The target is a DNA-binding helix-turn-helix protein from Bacillota, and the sequence shown may be just one domain of it.

Target sequence: MKNLKALMTKKNITQINLSVQIGVTQETISAYLNNKAKPSADTLIKIADYLNTTTDYLLERTDIDYSINNAFSSSLPQDELQLLDKYRNLSTIDKAKINSYIDGLNDK

The binder is a 116-residue nanobody (VHH), numbered sequentially along the chain and not by an antibody convention.

Starting design: QVQLVESGGGLVQPRGSLRLSCAASGFVDLIRTTSWYRQAPGKEREMVSTIFYRTDDTNYSDSVKGRFTISRDNAKNTVYLHMNSLKPEDTAVYYCNARGPLGSPWGQGTQVTVSS

Predicted starting complex, target first:
């Protein structure tokens, strides 16, 4: 899990600190980092929420840490950051519905 | 942005109890975790307990397991640390830390002193 390791280095979070926060052993974190074990879905959610990242980033389904917190927090108003977080958590179908609704508001 | 205010610290006798509060204000709907940390003089800040909002999981350091309980009241946007069976080694400044997409703010801390 190279993205997990990169993120831990960036945030200065050790394997011991992460293990204590998540409630697993340091050996378990090392096994995740070395691809010797895979975290459960609940463990993956806890890691993502603690590190303020996405499960897609941790699972290497994307190379972009798509969390809005560090890239945009100083450049956008709080209401826009909140809107982006809500939008990001929507399904593809529900995103399409939101985009269509916005298009309808703009086309009057 | 989220602001955190701790309260409930004080002086307590050994084996006593305290309840600490971490009240959140601002864009609180985006908080994903809240943690309690503590720092004794001359020591590094250490994790005490964490509550994970999306999984409803709680976790505790070994030094406090069975004595401390973390809980959350969503209506008040407040996280509590219920501390029982307090020991002199629990003496520290206790901080709360909220984590989410809008940042990871800390509170100012509340002093807990367990007399020896």
């Amino acid at each position: 899990m190279k993205n997990l390791k990169a993120l831990m280095t960036k945030k200065n979070i050790t394997q011991i600190n992460l293990s204590v926060q998540i409630g697993v052993t340091q050996e378990t974190i090392s096994a995740y980092l070395n691809n010797k074990a895979k975290p459960s879905a609940d463990t993956l959610i806890k890691i993502a929420d603690y590190l303020n990242t996405t499960t897609d980033y941790l699972l290497e389904r994307t190379d972009i840490d798509y969390s809005i917190n560090n890239a945009f927090s100083s450049s956008l108003p709080q209401d826009e950051l909140q809107l982006l977080d809500k939008y990001r958590n929507l399904s593809t179908i529900d995103k399409a519905k939101i985009n269509s609704y916005i298009d309808g508001l703009n086309d009057k | 942005q989220v602001q955190l205010v701790e309260s409930g610290g004080g002086l307590v006798q050994p084996r006593g109890s305290l309840r600490l509060s971490c009240a959140a204000s601002g864009f609180v709907d985006l908080i994903r975790t809240t943690s309690w940390y503590r720092q004794a003089p001359g020591k590094e800040r250490e994790m005490v307990s964490t509550i994970f909002y999306r999984t409803d999981d709680t976790n505790y350091s070994d030094s406090v397991k069975g004595r401390f309980t973390i809980s959350r009241d969503n209506a008040k946007n407040t996280v509590y640390l219920h501390m029982n069976s307090l020991k002199p080694e629990d003496t520290a400044v206790y901080y709360c830390n909220a984590r989410g997409p809008l940042g990871s703010p800390w509170g100012q801390g509340t002093q807990v002193t367990v007399s020896s």

The site on the target comprises helical patches around Gln21, from Asp42 to Tyr50 and from Gln78 to Asp85, together with loop residues including Asn52, Ile68 and Asn69. All structures and binding effects described here are predicted by computation, not measured in a laboratory. Each variant is built on and compared with the working design, the best one up to that point. Mutations always refer to the binder.

The series opens with p.Arg99Phe in CDR3, where the arginine lies against target Tyr50 and hydrogen-bonds to its backbone. By the model, this variant is less likely to bind, and the starting design is kept. No reliable pose emerges, so the phenylalanine's contacts are unknown. A rigid, nonpolar ring may simply fit this spot poorly.

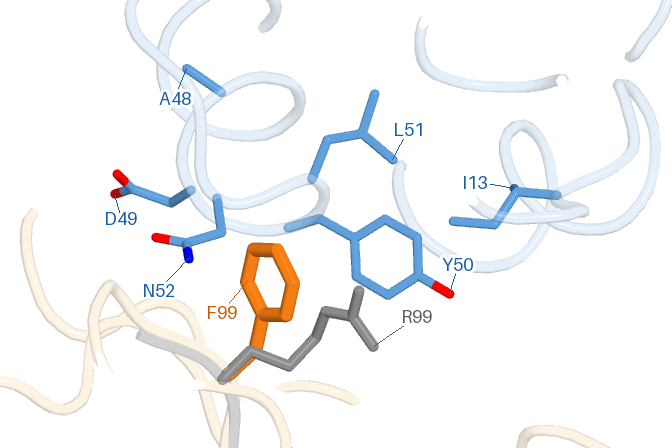
p.Arg99Phe laid onto the earlier design's pose near target Asp49, Tyr50 and Asn52, with the old side chain in gray, the new one in orange and target residues in blue. The close-ups each come from a single predicted structure, whose polar contacts are dashed; the text counts only contacts that most of the models share.

In CDR2, p.Thr55Val replaces a threonine that rests on target Ile45. The variant is more likely to bind, by the model, and becomes the working design. Valine touches Asp42 and Lys46 as well as Ile45, and binder Asp57 no longer sits close to the like charge of target Asp42. Exchanging a hydroxyl for a methyl preserves the branched shape while probably suiting the nonpolar isoleucine better. Relief of the repulsion may also contribute.

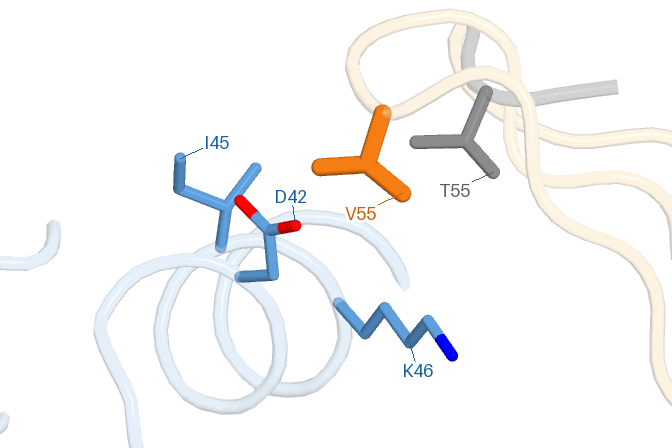
p.Thr55Val with target Asp42, Ile45 and Lys46.

The mutation p.Pro101Gly removes a CDR3 ring that leans on target Ile68 and Asn69. The model finds the variant about as likely to bind, and proline stays. Glycine gives up the packing but has a backbone hydrogen bond to Asn69, suggesting that the main chain matters more here than the ring.

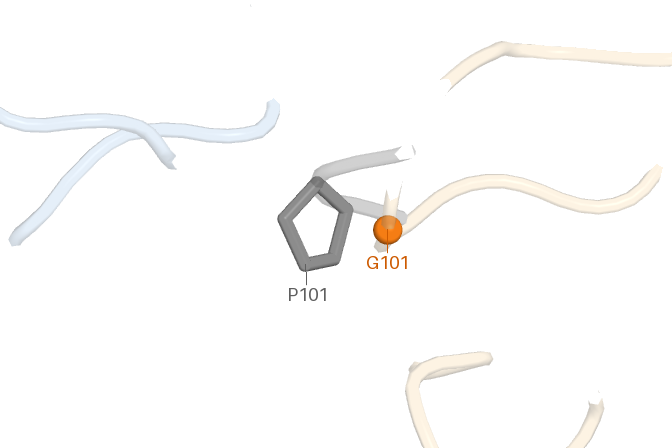
p.Pro101Gly, with the old binder laid onto the new pose and no target residue near enough to draw.

Asn59 in CDR2 hydrogen-bonds to the backbone of target Val20 and Gln21, and p.Asn59Leu makes it nonpolar. The modelled likelihood of binding is essentially unchanged, so asparagine is retained. Leucine settles against target Gln21 and Gly23, while binder Thr50 loses its hydrogen bond to Gln21 and binder Phe52 its contact with Ile22. The new packing may roughly offset these losses.

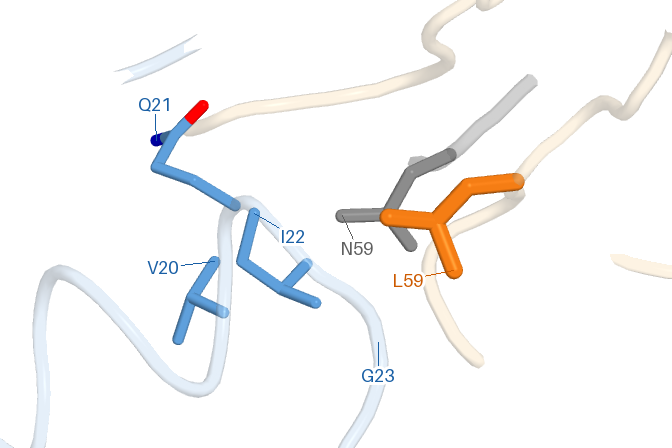
p.Asn59Leu with target Val20, Gln21, Ile22 and Gly23.

With p.Phe52Tyr, a hydroxyl is added to the CDR2 ring that sits against target Ile22 and Lys46. By the model, the variant is neither more nor less likely to bind, and it is not adopted. Tyrosine keeps those contacts and hydrogen-bonds to the backbone and side chain of Gln21, but binder Asp57 stops packing against Lys46. A hydroxyl must shed water to bond at an interface, which may explain the lack of net gain.

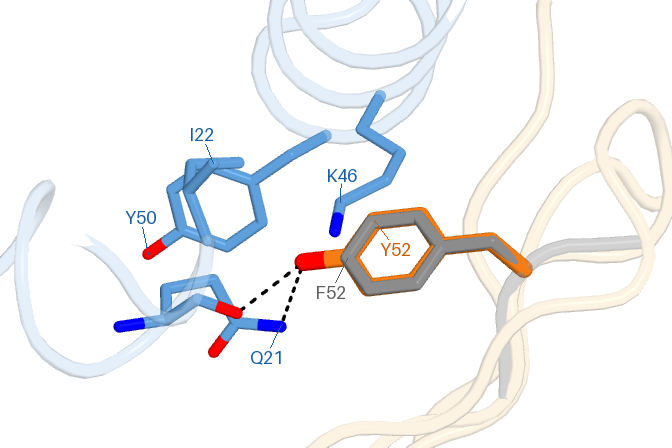
p.Phe52Tyr with target Gln21, Ile22, Lys46 and Tyr50, the old binder laid onto the new pose.

In CDR1, p.Thr33Val alters a residue that only grazes target Asp49. The model rates this variant more likely to bind, and the mutation joins Val55 in the working design. Valine makes firmer contact with Asp49. As it cannot hydrogen-bond to the carboxylate, the benefit probably comes from a closer fit or from no longer burying a poorly satisfied hydroxyl.

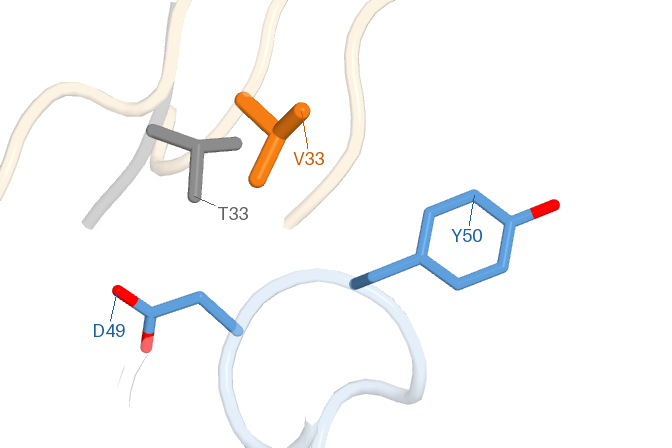
p.Thr33Val with target Asp49 and Tyr50.

The mutation p.Arg99Glu reverses the charge of the residue that contacts target Tyr50 and bonds to its backbone. The result is more likely to bind, by the model, and Glu99 is carried forward. Glutamate merely brushes Asp49, Tyr50 and Asn52, and the hydrogen bond is gone. These contacts do not explain the gain, particularly with an acidic target residue nearby.

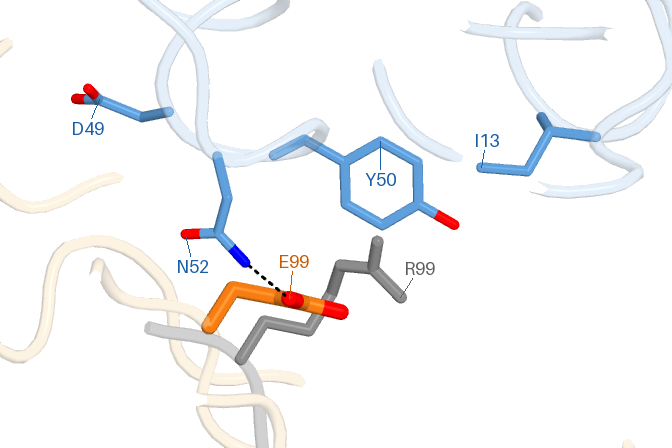
p.Arg99Glu with target Ile13, Asp49, Tyr50 and Asn52.

Val28 in CDR1 has no lasting contact with the target, and p.Val28Thr gives it a hydroxyl. The model sees about the same chance of binding, so valine remains. Threonine also stays clear of the target, as might be expected of a similarly shaped residue outside the interface.

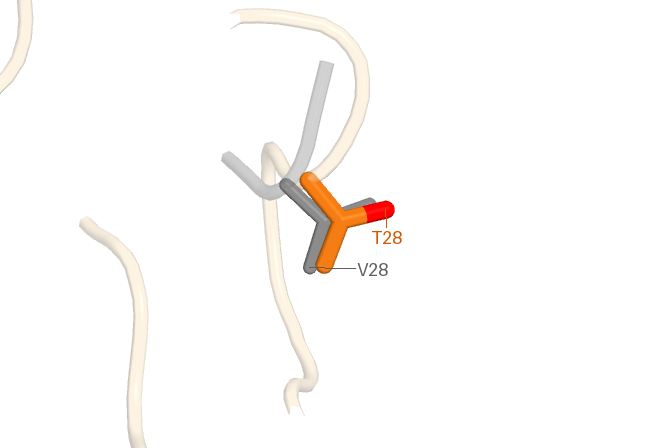
p.Val28Thr, with no target residue near enough to draw.

Next door, p.Phe27His changes a ring that lies along target Gln78 and Gln82. This variant is about equally likely to bind in the model and is set aside. Histidine touches and hydrogen-bonds to Gln82 but leaves Gln78, apparently trading some packing for a polar interaction of similar worth.

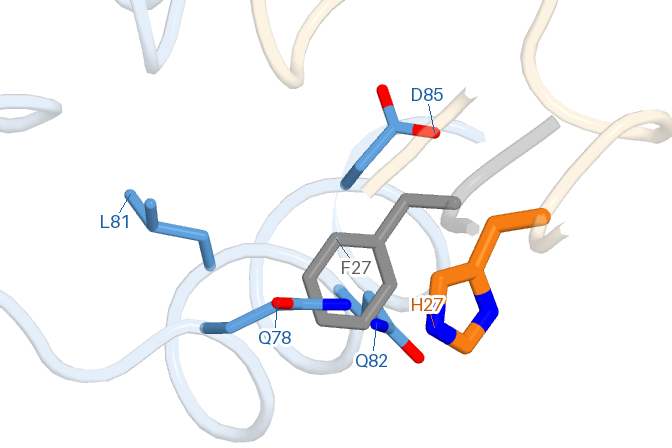
p.Phe27His with target Gln78, Leu81, Gln82 and Asp85.

The mutation p.Phe52Tyr recurs, now in a design carrying Val33 and Glu99, with the phenylalanine still against target Ile22 and Lys46. Here the variant is less likely to bind, by the model, and Phe52 is kept. Tyrosine preserves the packing and bonds to the Gln21 backbone, though not to its side chain as it did earlier, and binder Leu102 gains contact with target Gln78. The hydroxyl may be less well compensated in this setting, so a neutral result need not transfer between backgrounds.

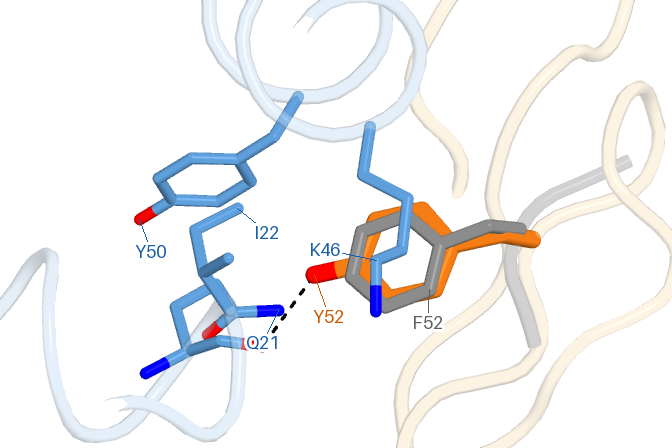
p.Phe52Tyr with target Gln21, Ile22, Lys46 and Tyr50.

With p.Phe27Trp, the ring beside target Gln78 and Gln82 is enlarged. The modelled chance of binding holds roughly level, and the working design is unchanged. Tryptophan additionally reaches target Asp79, and the backbone of binder Gly100 gains a hydrogen bond to Asn69. This polar stretch of helix seems to accept different aromatic rings without rewarding extra size.

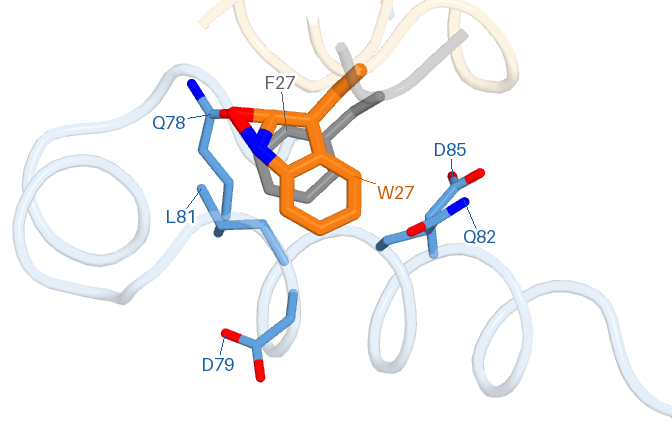
p.Phe27Trp with target Gln78, Asp79, Leu81, Gln82 and Asp85.

Ser35 in CDR1 hydrogen-bonds to target Gln21, and p.Ser35Gly removes its side chain. By the model, the variant is far less likely to bind, so serine stays. Glycine makes no stable contact, and the hydrogen bond from binder Thr50 moves from the Gln21 side chain to its backbone. New contacts of binder Asn59 with Gly23 and binder Leu102 with Gln78 do not compensate. The likely cause is disruption of the polar network around the glutamine's amide, though added backbone flexibility could contribute.

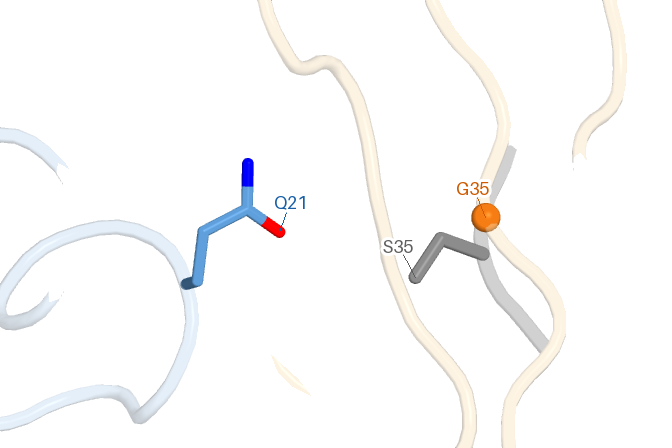
p.Ser35Gly with target Gln21.

The mutation p.Phe52Glu puts an acid in place of the ring that meets target Ile22 and Lys46. This variant is much less likely to bind, by the model, and is discarded. It cannot be placed on the target with confidence. Although glutamate could in principle pair with lysine, the position appears to need a nonpolar surface against the isoleucine and the lysine's hydrocarbon stem, consistent with tyrosine bringing no benefit.

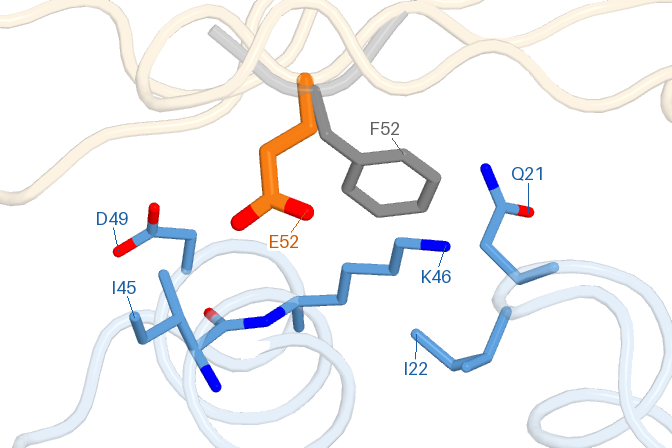
p.Phe52Glu laid onto the earlier design's pose, with target Gln21, Ile22, Ile45, Lys46 and Asp49.

In CDR1, p.Gly26Pro stiffens the backbone at a residue with no persistent target contact. The model judges the variant about as likely to bind as before, and glycine is retained. Proline does not engage the target either, and the loop seems to tolerate the constraint.

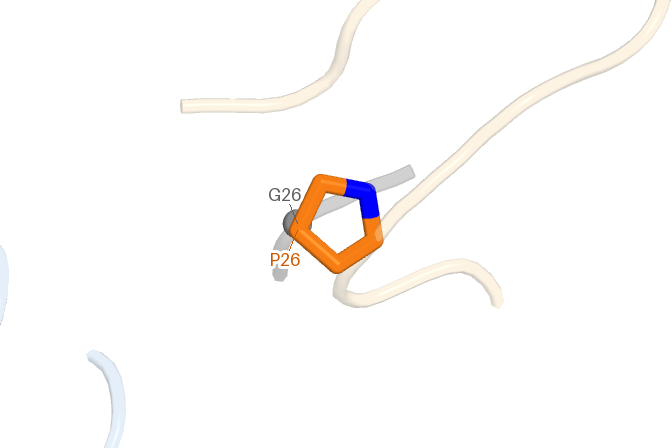
p.Gly26Pro, with no target residue near enough to draw.

Arg54 in CDR2 forms a salt bridge with target Asp49, and p.Arg54Tyr exchanges it for a neutral aromatic residue. The variant is far less likely to bind in the model, leaving arginine in place. No dependable pose is obtained. Loss of the charge pair is a plausible cause, since tyrosine cannot balance the aspartate.

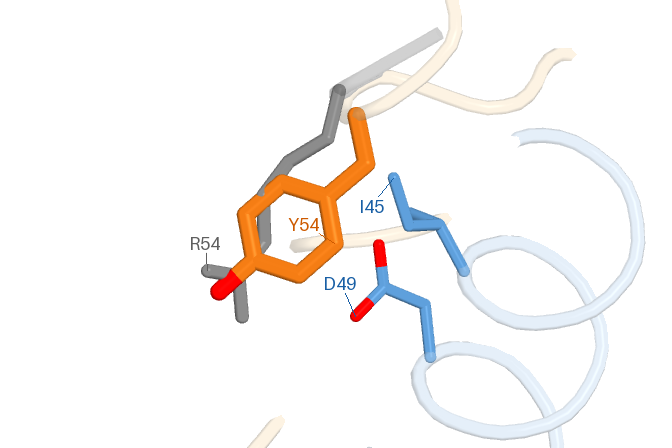
p.Arg54Tyr laid onto the earlier design's pose, with target Ile45 and Asp49.

The mutation p.Glu99Ser shortens and neutralizes the residue that lightly touches target Asp49, Tyr50 and Asn52. By the model, this makes the nanobody less likely to bind, and glutamate is kept. Serine hydrogen-bonds to the Tyr50 backbone, as arginine did, yet both fare worse than glutamate. That bond is evidently not decisive, and the preference may reflect charge or loop shape in ways the contacts do not reveal.

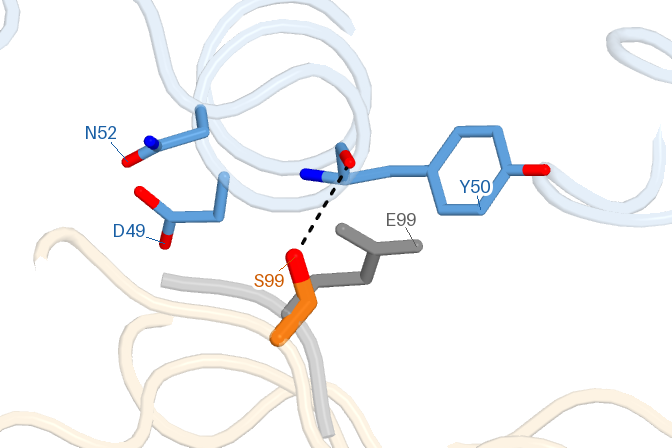
p.Glu99Ser with target Asp49, Tyr50 and Asn52.

With p.Arg54Lys, the partner of target Asp49 keeps its positive charge but loses its guanidinium group. The model finds this variant much less likely to bind, and it is not carried forward. Lysine lies against Ile45 and forms no salt bridge. Taken with the tyrosine result, this suggests that charge alone is insufficient and that arginine's reach and flat, multi-donor tip are what engage the carboxylate.

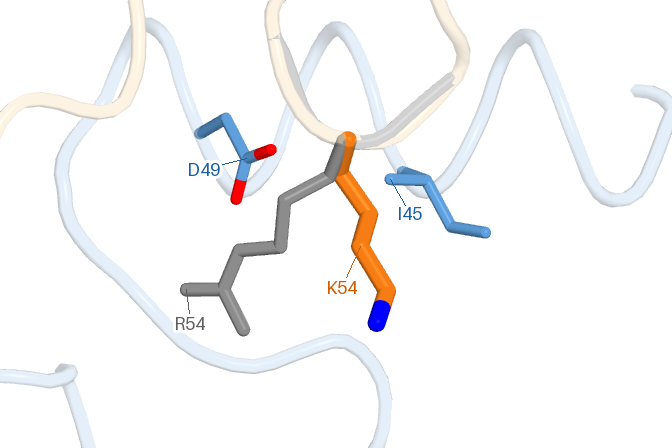
p.Arg54Lys with target Ile45 and Asp49, the old binder laid onto the new pose.

The best design overall carries p.Thr33Val, p.Thr55Val and p.Arg99Glu. By the model, it is far more likely to bind than the starting design, although its predicted interface is only moderately confident.

Final design: QVQLVESGGGLVQPRGSLRLSCAASGFVDLIRVTSWYRQAPGKEREMVSTIFYRVDDTNYSDSVKGRFTISRDNAKNTVYLHMNSLKPEDTAVYYCNAEGPLGSPWGQGTQVTVSS

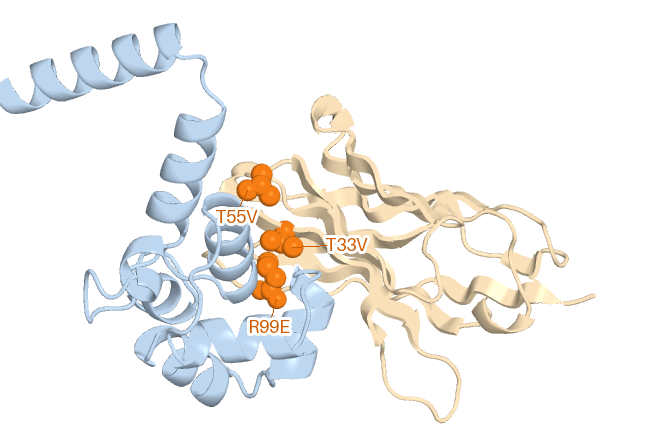
The final complex, with the target in pale blue, the binder in pale orange and side chains that differ from the start as orange spheres.

Against this target, the predictions favor a binder that satisfies Gln21 and Asp49 with specific polar partners and covers the neighboring surface with nonpolar ones. Target Gln21 is held by hydrogen bonds from binder Ser35, Tyr37 and Thr50, of which only Ser35 is tested directly. Target Asp49 calls for arginine at binder position 54, with valine alongside at 33. Target Ile22, Ile45 and Lys46 are best served by phenylalanine at 52 and valine at 55, while binder Asp57 pairs with the lysine's charge. At 99, glutamate is preferred over arginine, phenylalanine and serine, for reasons that remain unclear.

Binder positions 26, 27, 28, 59 and 101 tolerate the substitutions tried without predicted gain. The predictions argue against removing the Ser35 side chain, placing an acid or hydroxyl at 52, or replacing Arg54, even with lysine. They also caution against valuing a mutation for an added hydrogen bond or contact alone.